Biochemist: What is the target, and where does the binder sit?

Structural biologist: It is the copper chaperone CopZ from Actinomycetes, or possibly one domain of it. The site is a mostly helical surface mixing alanines and leucines with glutamates. All the structures and binding effects here come from computation, not measurement.

Biochemist: The target sequence is: MSSTLQLTVRGMHCGSCALLIDDALAGLPGVIDSRTSTRAGRSTVTHDHRTAEFEIIAAIEELGYRAEPAVG

The starting binder, a nanobody, is: QVQLQESGGGLVQAGGSLKLSCTASGLTSTILRMGWFRQIARKKREFVASIFTILGRTNYLDSVKGRFIISRDDAKNTLYLQMNSLKPEDTAVYYCAAARRALDDEDESNYDYWGQGTQVTVSS

The two are predicted to dock like this:
């Protein structure tokens, strides 16, 4: 069973930022897919129980960006 | 809560090596970042190194980069600082710290838990 998490991401200033985030998240055991857009300031992450929402947010923050659940 | 206990400090000659340990106990699953700070007499605590628990990324104070190595043993809940090529300027009380947040790793105000410190003295 998987879930989709939508995040607002601040601090991205170029397309390489989005690639860095998606590459890092792909390394987490429970992340199935991630799509990060610098232009939109958003990341959409599909994940299962092996990686919790707070771990995804923490990973993005470890890279130096701000992440929080999108208002929706 | 989380308790941190440092060990491994002592007196060492310049050019020597020392390995500090910090054992974490309590609700350690909430820790997202651990780090080392140091304090030279009455001065502000200075960031030395940090390690993040999710991606395992590390960060170092420029003056210790290449000489100090931070690492973690998840099975033992223990943080290490391998200090090589020690200089008299490295003399300080070294503190282990842990945080529930991953941002702003160099700012001591963002760490939630602290050890009591261990003295490292480097003689010339």
């Amino acid at each position: 069973m998987s879930s989709t998490l939508q995040l607002t991401v601040r601090g991205m200033h170029c397309g390489s930022c989005a690639l860095l985030i998606d590459d890092a998240l792909a390394g987490l055991p429970g992340v199935i897919d991630s799509r990060t857009s610098t232009r939109a300031g958003r990341s959409t992450v599909t994940h299962d129980h092996r990686t919790a929402e707070f771990e995804i947010i923490a990973a993005i923050e470890e890279l130096g960006y701000r992440a929080e659940p999108a208002v929706g | 809560q989380v308790q941190l206990q440092e060990s491994g400090g002592g007196l060492v000659q310049a050019g020597g090596s020392l390995k500090l340990s910090c054992t974490a106990s309590g609700l350690t699953s909430t820790i997202l970042r651990m780090g080392w700070f140091r304090q030279i007499a009455r001065k502000k605590r200075e960031f030395v190194a940090s390690i993040f628990t999710i991606l395992g990324r590390t960060n170092y104070l420029d003056s210790v980069k290449g000489r100090f190595i931070i690492s973690r043993d998840d099975a033992k809940n223990t943080l290490y600082l391998q200090m090589n090529s020690l200089k008299p300027e490295d003399t300080a009380v070294y503190y282990c710290a842990a945080a529930r947040r991953a941002l702003d790793d160099e700012d001591e105000s963002n760490y939630d838990y602290w050890g009591q410190g261990t003295q490292v003295t480097v003689s010339s």

Numbering runs sequentially along each chain, with no antibody scheme. For the first step, consider L32Y, L55A and G56N. Do they raise, lower or preserve binding?

Structural biologist: They are predicted to lower it. Originally, Leu32 in the binder's CDR1 meets target Ala58. In CDR2, Leu55 rests against target Ala24, Ala59, Glu62 and Leu63, and Gly56 grazes Glu62. The variant cannot be placed reliably. Shortening Leu55 may cost nonpolar contact, but any of the swaps could be responsible.

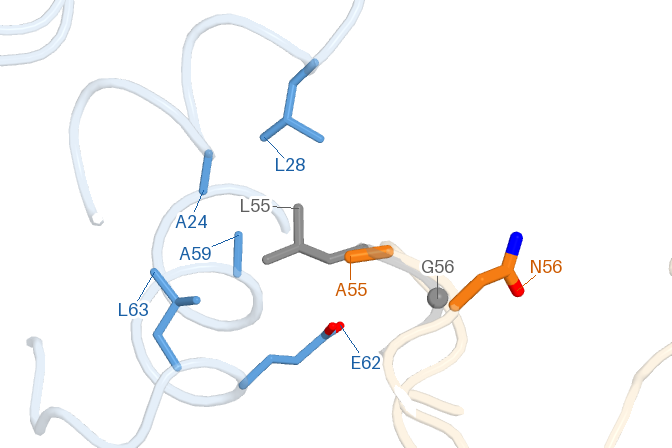
L55A and G56N are overlaid on the earlier pose, with old side chains gray, new ones orange, and target Ala24, Leu28, Ala59, Glu62 and Leu63 blue. Dashes in these pictures mark polar contacts in a single prediction; a bond that most other predictions lack is treated as absent in the text.

Biochemist: Would it bind better or worse after L55Y alone?

Structural biologist: Worse, by prediction, with no dependable pose. The target's alanine and leucine patch may suit leucine better than a large ring tipped with a hydroxyl.

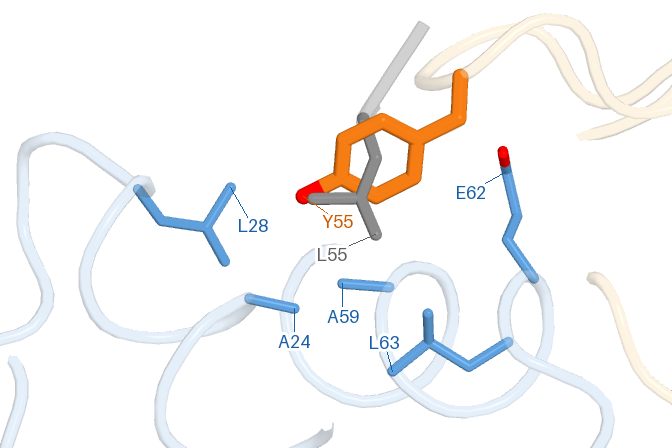
L55Y is shown with target Ala24, Ala59 and Leu63.

Biochemist: Is the I54G variant a stronger binder?

Structural biologist: No, it is modelled as weaker. Binder Ile54 touches target Leu28, Glu55 and Ala59, and its backbone hydrogen-bonds to Glu62. The variant's placement is uncertain, but glycine removes the side chain and may loosen CDR2.

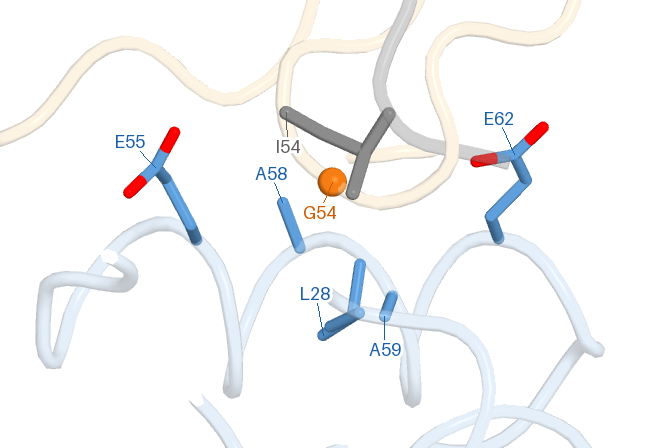
I54G is shown with target Leu28, Glu55 and Ala59.

Biochemist: Is the interaction likely to be reinforced by I54V, L55F and R57L?

Structural biologist: No, it is expected to stay about the same. Binder Val54 gives up target Leu28 and Glu55, while Phe55 picks up Leu28. Binder position 57 trades target Leu63 for contact and a backbone hydrogen bond with Glu62, and Leu103 in CDR3 reaches target Arg66. Gains and losses may cancel, and the starting design remains the incumbent.

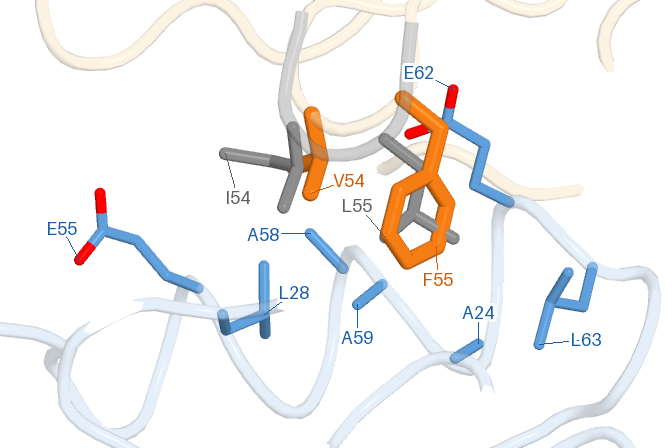
L55F and I54V are shown with target Leu28, Ala59 and Glu62.

Biochemist: Consider F52W, R57W and L103F. Do they raise, lower or preserve binding?

Structural biologist: They lower predicted binding. The original residues lie against target Glu62, Leu63 and Glu61, respectively. Bulkier rings may crowd the interface, though there is no trustworthy pose to show it.

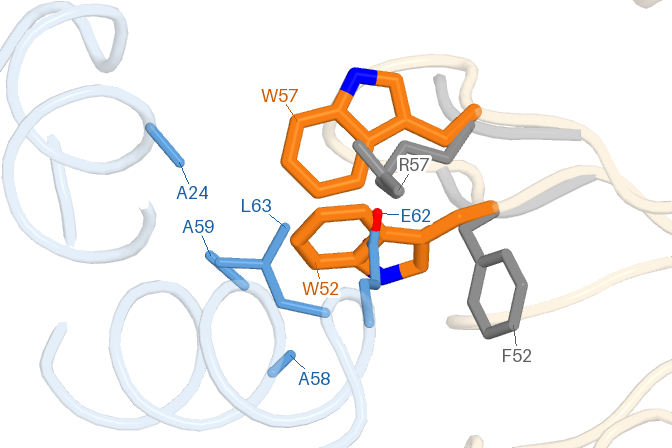
R57W and F52W are overlaid on the earlier pose, with target Glu62 and Leu63.

Biochemist: Would it bind better or worse after L32V and F52V?

Structural biologist: Better, by prediction, making this the incumbent. Binder Val32 keeps target Ala58 and adds target Phe54, while binder Val52 still meets target Glu62. Elsewhere, binder Ile54 settles against that glutamate, and binder Ala102 gains a backbone hydrogen bond to target Glu61. Smaller side chains may let the loops sit closer, though neither swap is isolated.

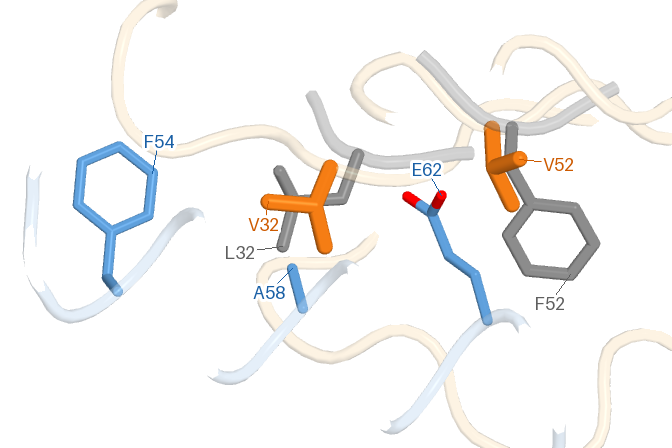
L32V and F52V are shown with target Phe54, Ala58 and Glu62.

Biochemist: Is the variant with V32W, V52N and L103K a stronger binder?

Structural biologist: No, it is computed to be far weaker. It replaces both new valines and the leucine beside target Glu61. Lysine could in principle pair with that glutamate, but no reliable pose emerges. Tryptophan's bulk or the added polarity might be the trouble.

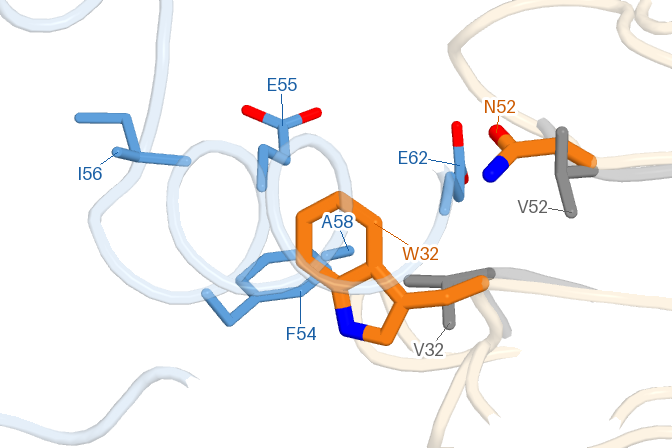
V32W and V52N are overlaid on the earlier pose, with target Phe54, Ala58 and Glu62.

Biochemist: Is the interaction likely to be reinforced by L55F alone?

Structural biologist: No, it is predicted to be severely undermined. Leucine sits on the target's nonpolar patch, whereas this variant has no convincing placement. Phenylalanine was tolerated alongside I54V and R57L, so its fit may depend on its neighbours.

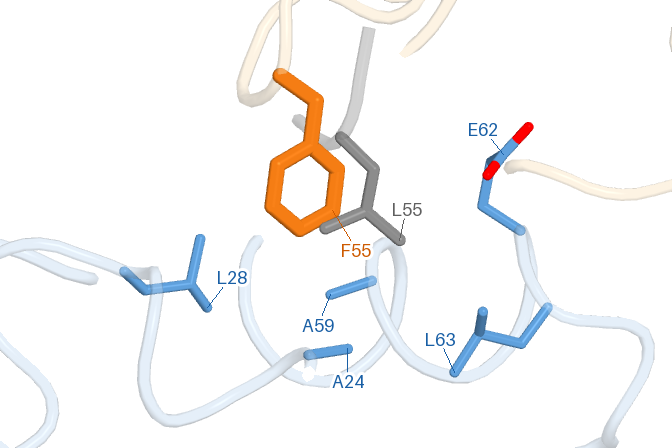
L55F is shown with target Ala24, Leu28 and Leu63.

Biochemist: Consider V52A, I54V and L103M. What happens to binding?

Structural biologist: Predicted binding rises greatly, and all three swaps enter the incumbent. Binder Ala52 and Met103 keep their contacts with target Glu62 and Glu61, respectively. Binder Val54 retains target Leu28, Glu55 and Ala59, and stops pressing on Glu62 while still hydrogen-bonding to it. The backbones of binder Gly56 and Arg57 now bond to that glutamate too. Trimming CDR2 may help it cradle the carboxylate, but the credit belongs to the set.

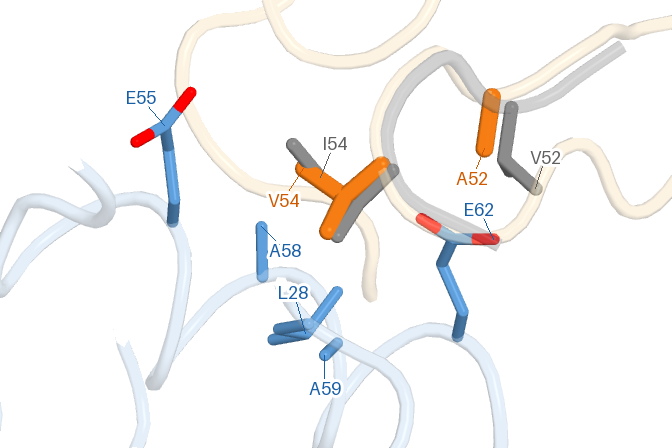
I54V and V52A are shown with target Leu28, Ala59 and Glu62.

Biochemist: Would it bind better or worse after S29D, L55F and R101A?

Structural biologist: Much worse, in the model. Binder Arg101 forms a salt bridge with target Glu61 and a hydrogen bond to the backbone of target Ala67, and alanine loses both. Binder Arg57 also loses its bond to target Glu62. These losses plausibly outweigh the new contact between binder Phe55 and target Leu28. Binder position 29 only brushes target Phe54 either way.

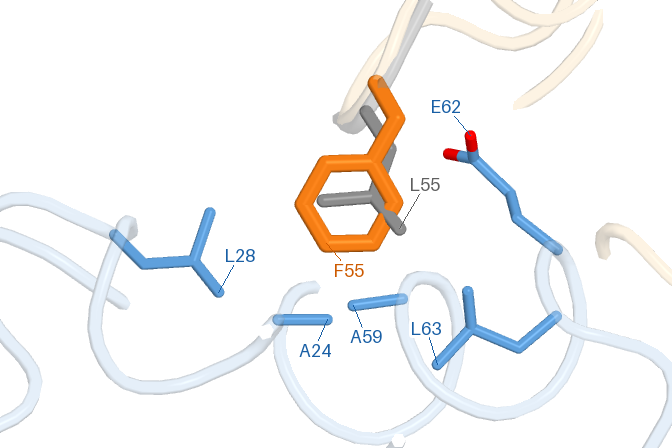
L55F is shown with target Leu28, Glu62 and Leu63.

Biochemist: Is the variant with L55M and A102S a stronger binder?

Structural biologist: No, it is predicted to be weaker. Methionine adds target Ala24, but serine no longer nestles against target Glu61 and Glu62, though its backbone bond survives. Binder Val54 loses target Leu28 and Ala59, and binder Arg57 loses its bond to Glu62, suggesting that the loops sit less snugly.

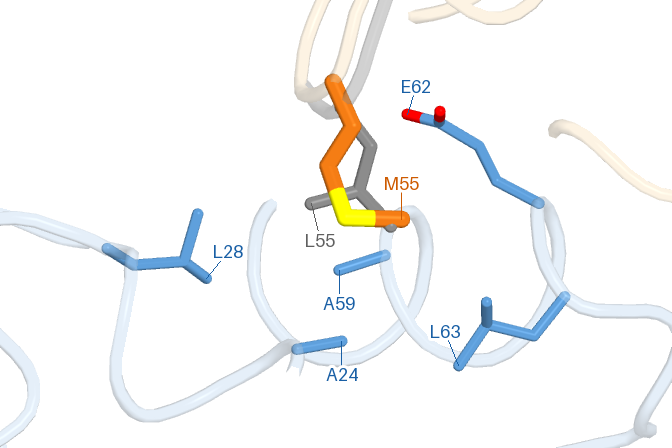
L55M is shown with target Ala24, Ala59 and Leu63.

Biochemist: Is the interaction likely to be reinforced by G56N and R101F?

Structural biologist: No, it is expected to be badly undermined. Phenylalanine merely skims target Glu61, without arginine's salt bridge or its bond to target Ala67. Binder positions 56 and 57 both lose their backbone bonds to target Glu62. Either set of polar losses could explain the drop.

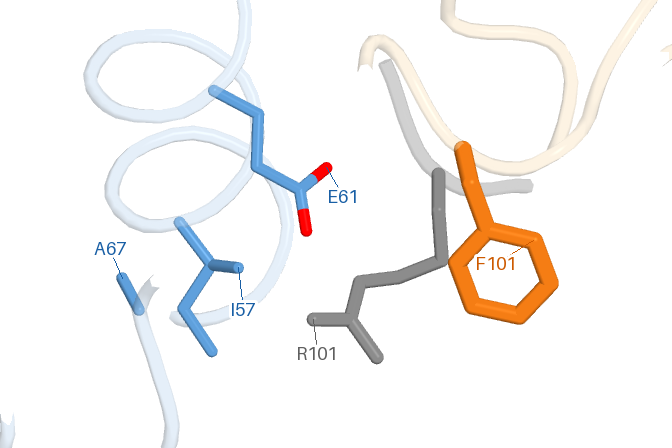
R101F is shown with target Ile57, Glu61 and Ala67.

Biochemist: Consider M103H. Does it raise, lower or preserve binding?

Structural biologist: It raises predicted binding and joins the incumbent. Histidine keeps target Glu61 and adds target Arg66, and its flat, polar ring may suit those charged neighbours. The gain comes even though binder Arg101 now lies near the like charge of Arg66, and CDR3 sheds some packing against the target's glutamates.

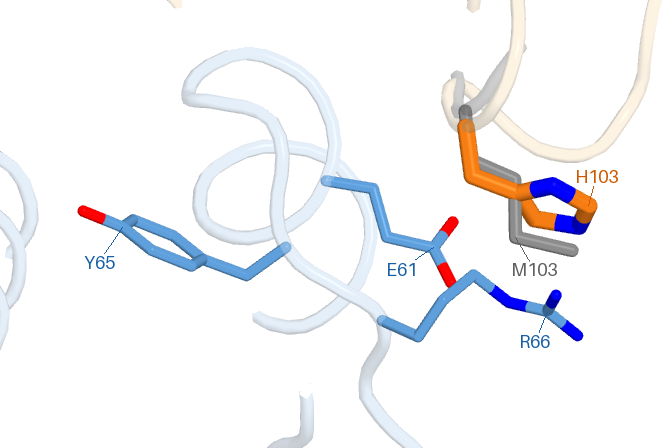
M103H is shown with target Glu61, Tyr65 and Arg66.

Biochemist: Would it bind better or worse after T30S and V32I?

Structural biologist: Far worse, by prediction. Binder position 30 loses a faint touch on target Phe54, while isoleucine keeps valine's partners, target Phe54 and Ala58. Binder Leu55 loses target Ala24, and binder Ala102 trades target Ala58 for Glu62. The loops may shift, but these modest changes hardly explain so large a drop.

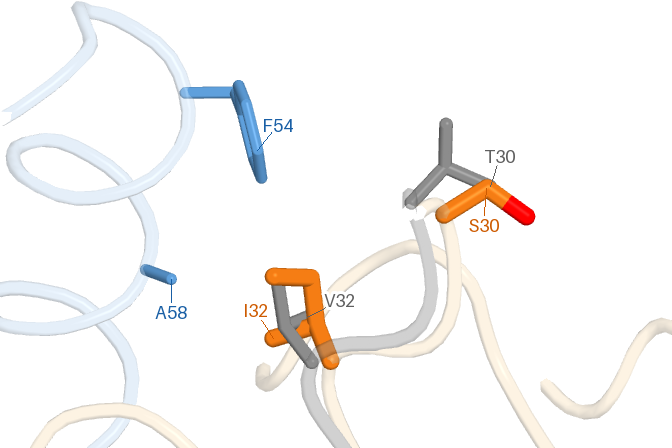
V32I and T30S are shown with target Phe54 and Ala58.

Biochemist: Is the variant with V54I and L55F a stronger binder?

Structural biologist: No, it is modelled to bind about as well, so the incumbent stays. Isoleucine adds packing against target Ala58 and Glu62, and phenylalanine reaches target Leu28. More contact need not mean a better fit.

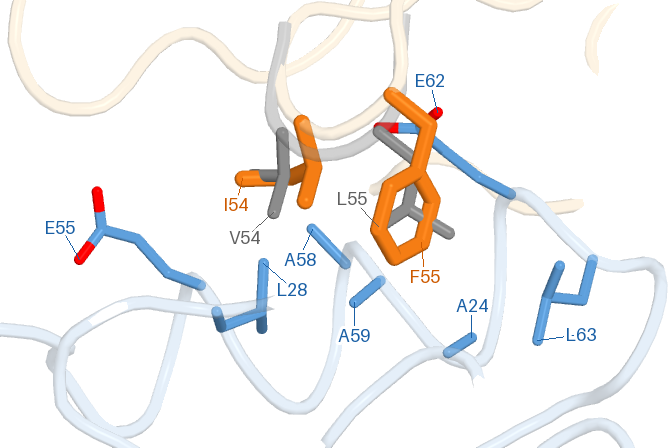
L55F and V54I are shown with target Leu28, Ala58 and Glu62.

Biochemist: Is the interaction likely to be reinforced by V54N and L55Y?

Structural biologist: No, it is predicted to be greatly undermined, and the pose becomes uncertain. The old side chains cover target Ala24, Leu28, Ala59 and Leu63. An amide and a hydroxyl would probably give up water there and find few hydrogen-bond partners in return.

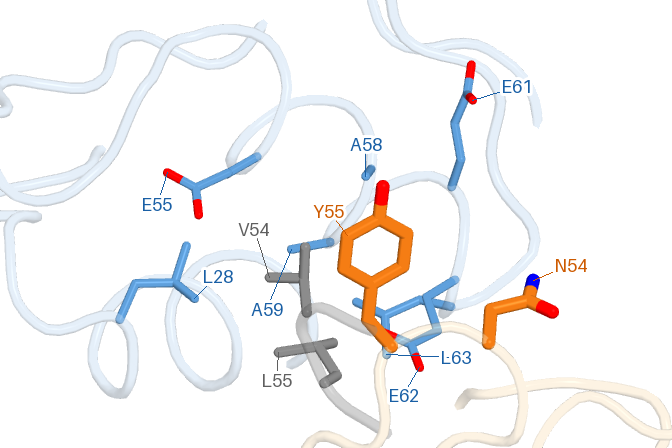
L55Y and V54N are shown with target Leu28, Ala59 and Leu63.

Biochemist: Consider L55F alone on this incumbent. Does it raise, lower or preserve binding?

Structural biologist: It lowers computed binding. The ring keeps leucine's contacts and adds target Leu28, so contacts do not explain the loss. V54I appears to offset it in this background, although Ile54 did not protect the earlier design carrying Val52.

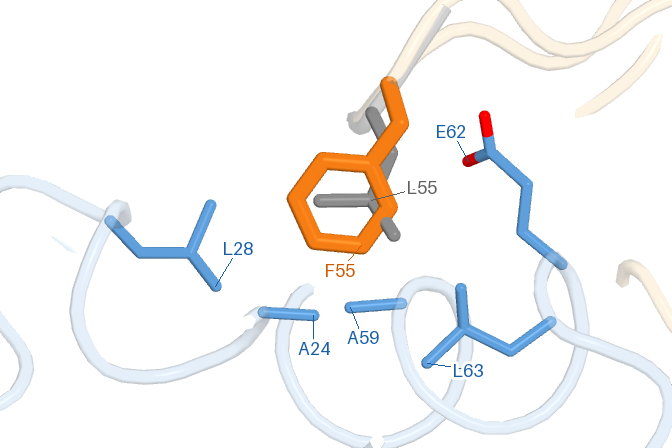
L55F is shown with target Ala24, Leu28 and Ala59.

Biochemist: Would it bind better or worse after A52R and H103Y?

Structural biologist: Worse, the prediction says. Arginine touches target Glu62 without forming a salt bridge, and tyrosine keeps histidine's partners. Binder Ala102 regains contact with Glu62, but binder Arg57 loses its backbone bond there. The long new arginine may disturb CDR2, though this step cannot separate the swaps.

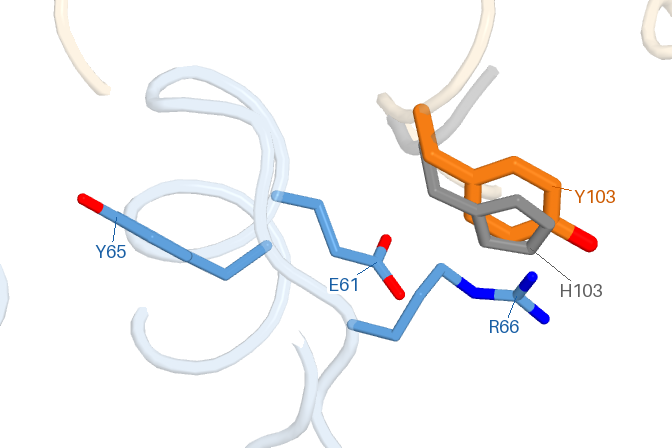
H103Y is shown with target Glu61, Tyr65 and Arg66.

Biochemist: Which design comes out best overall?

Structural biologist: The one carrying L32V, F52A, I54V and L103H. It is predicted to bind far better than the start, with a confidently modelled interface.

Its sequence is: QVQLQESGGGLVQAGGSLKLSCTASGLTSTIVRMGWFRQIARKKREFVASIATVLGRTNYLDSVKGRFIISRDDAKNTLYLQMNSLKPEDTAVYYCAAARRAHDDEDESNYDYWGQGTQVTVSS

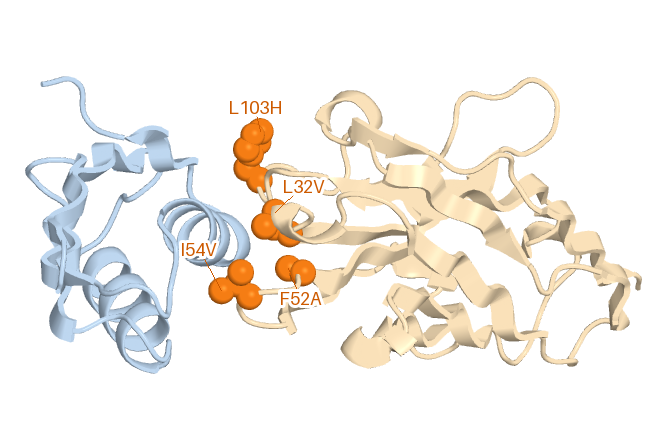
The final complex shows the target in pale blue and the binder in pale orange, with side chains that differ from the start as orange spheres.

Biochemist: So what does this target want from a binder?

Structural biologist: The predictions favor a compact CDR2 that offers target Glu62 the backbone of binder residues 54 through 57. That arrangement comes with small Ala52 and Gly56, while aliphatic Val54 and Leu55 cover the target's nonpolar patch. In CDR1, they favor a modest valine at 32 against target Phe54 and Ala58.

In the favored CDR3, Arg101 forms salt bridges with target Glu61 and Glu68, and the backbone of small Ala102 bonds to Glu61. Binder His103 lies against target Glu61 and Arg66, and binder Asp104 pairs with that arginine.

The predictions argue against glycine at binder position 54 and aromatic rings at 55, which at best break even. Designs that replace Arg101, enlarge 32 or 52, or make 54 and 55 polar also fare worse, though that evidence comes from combined swaps.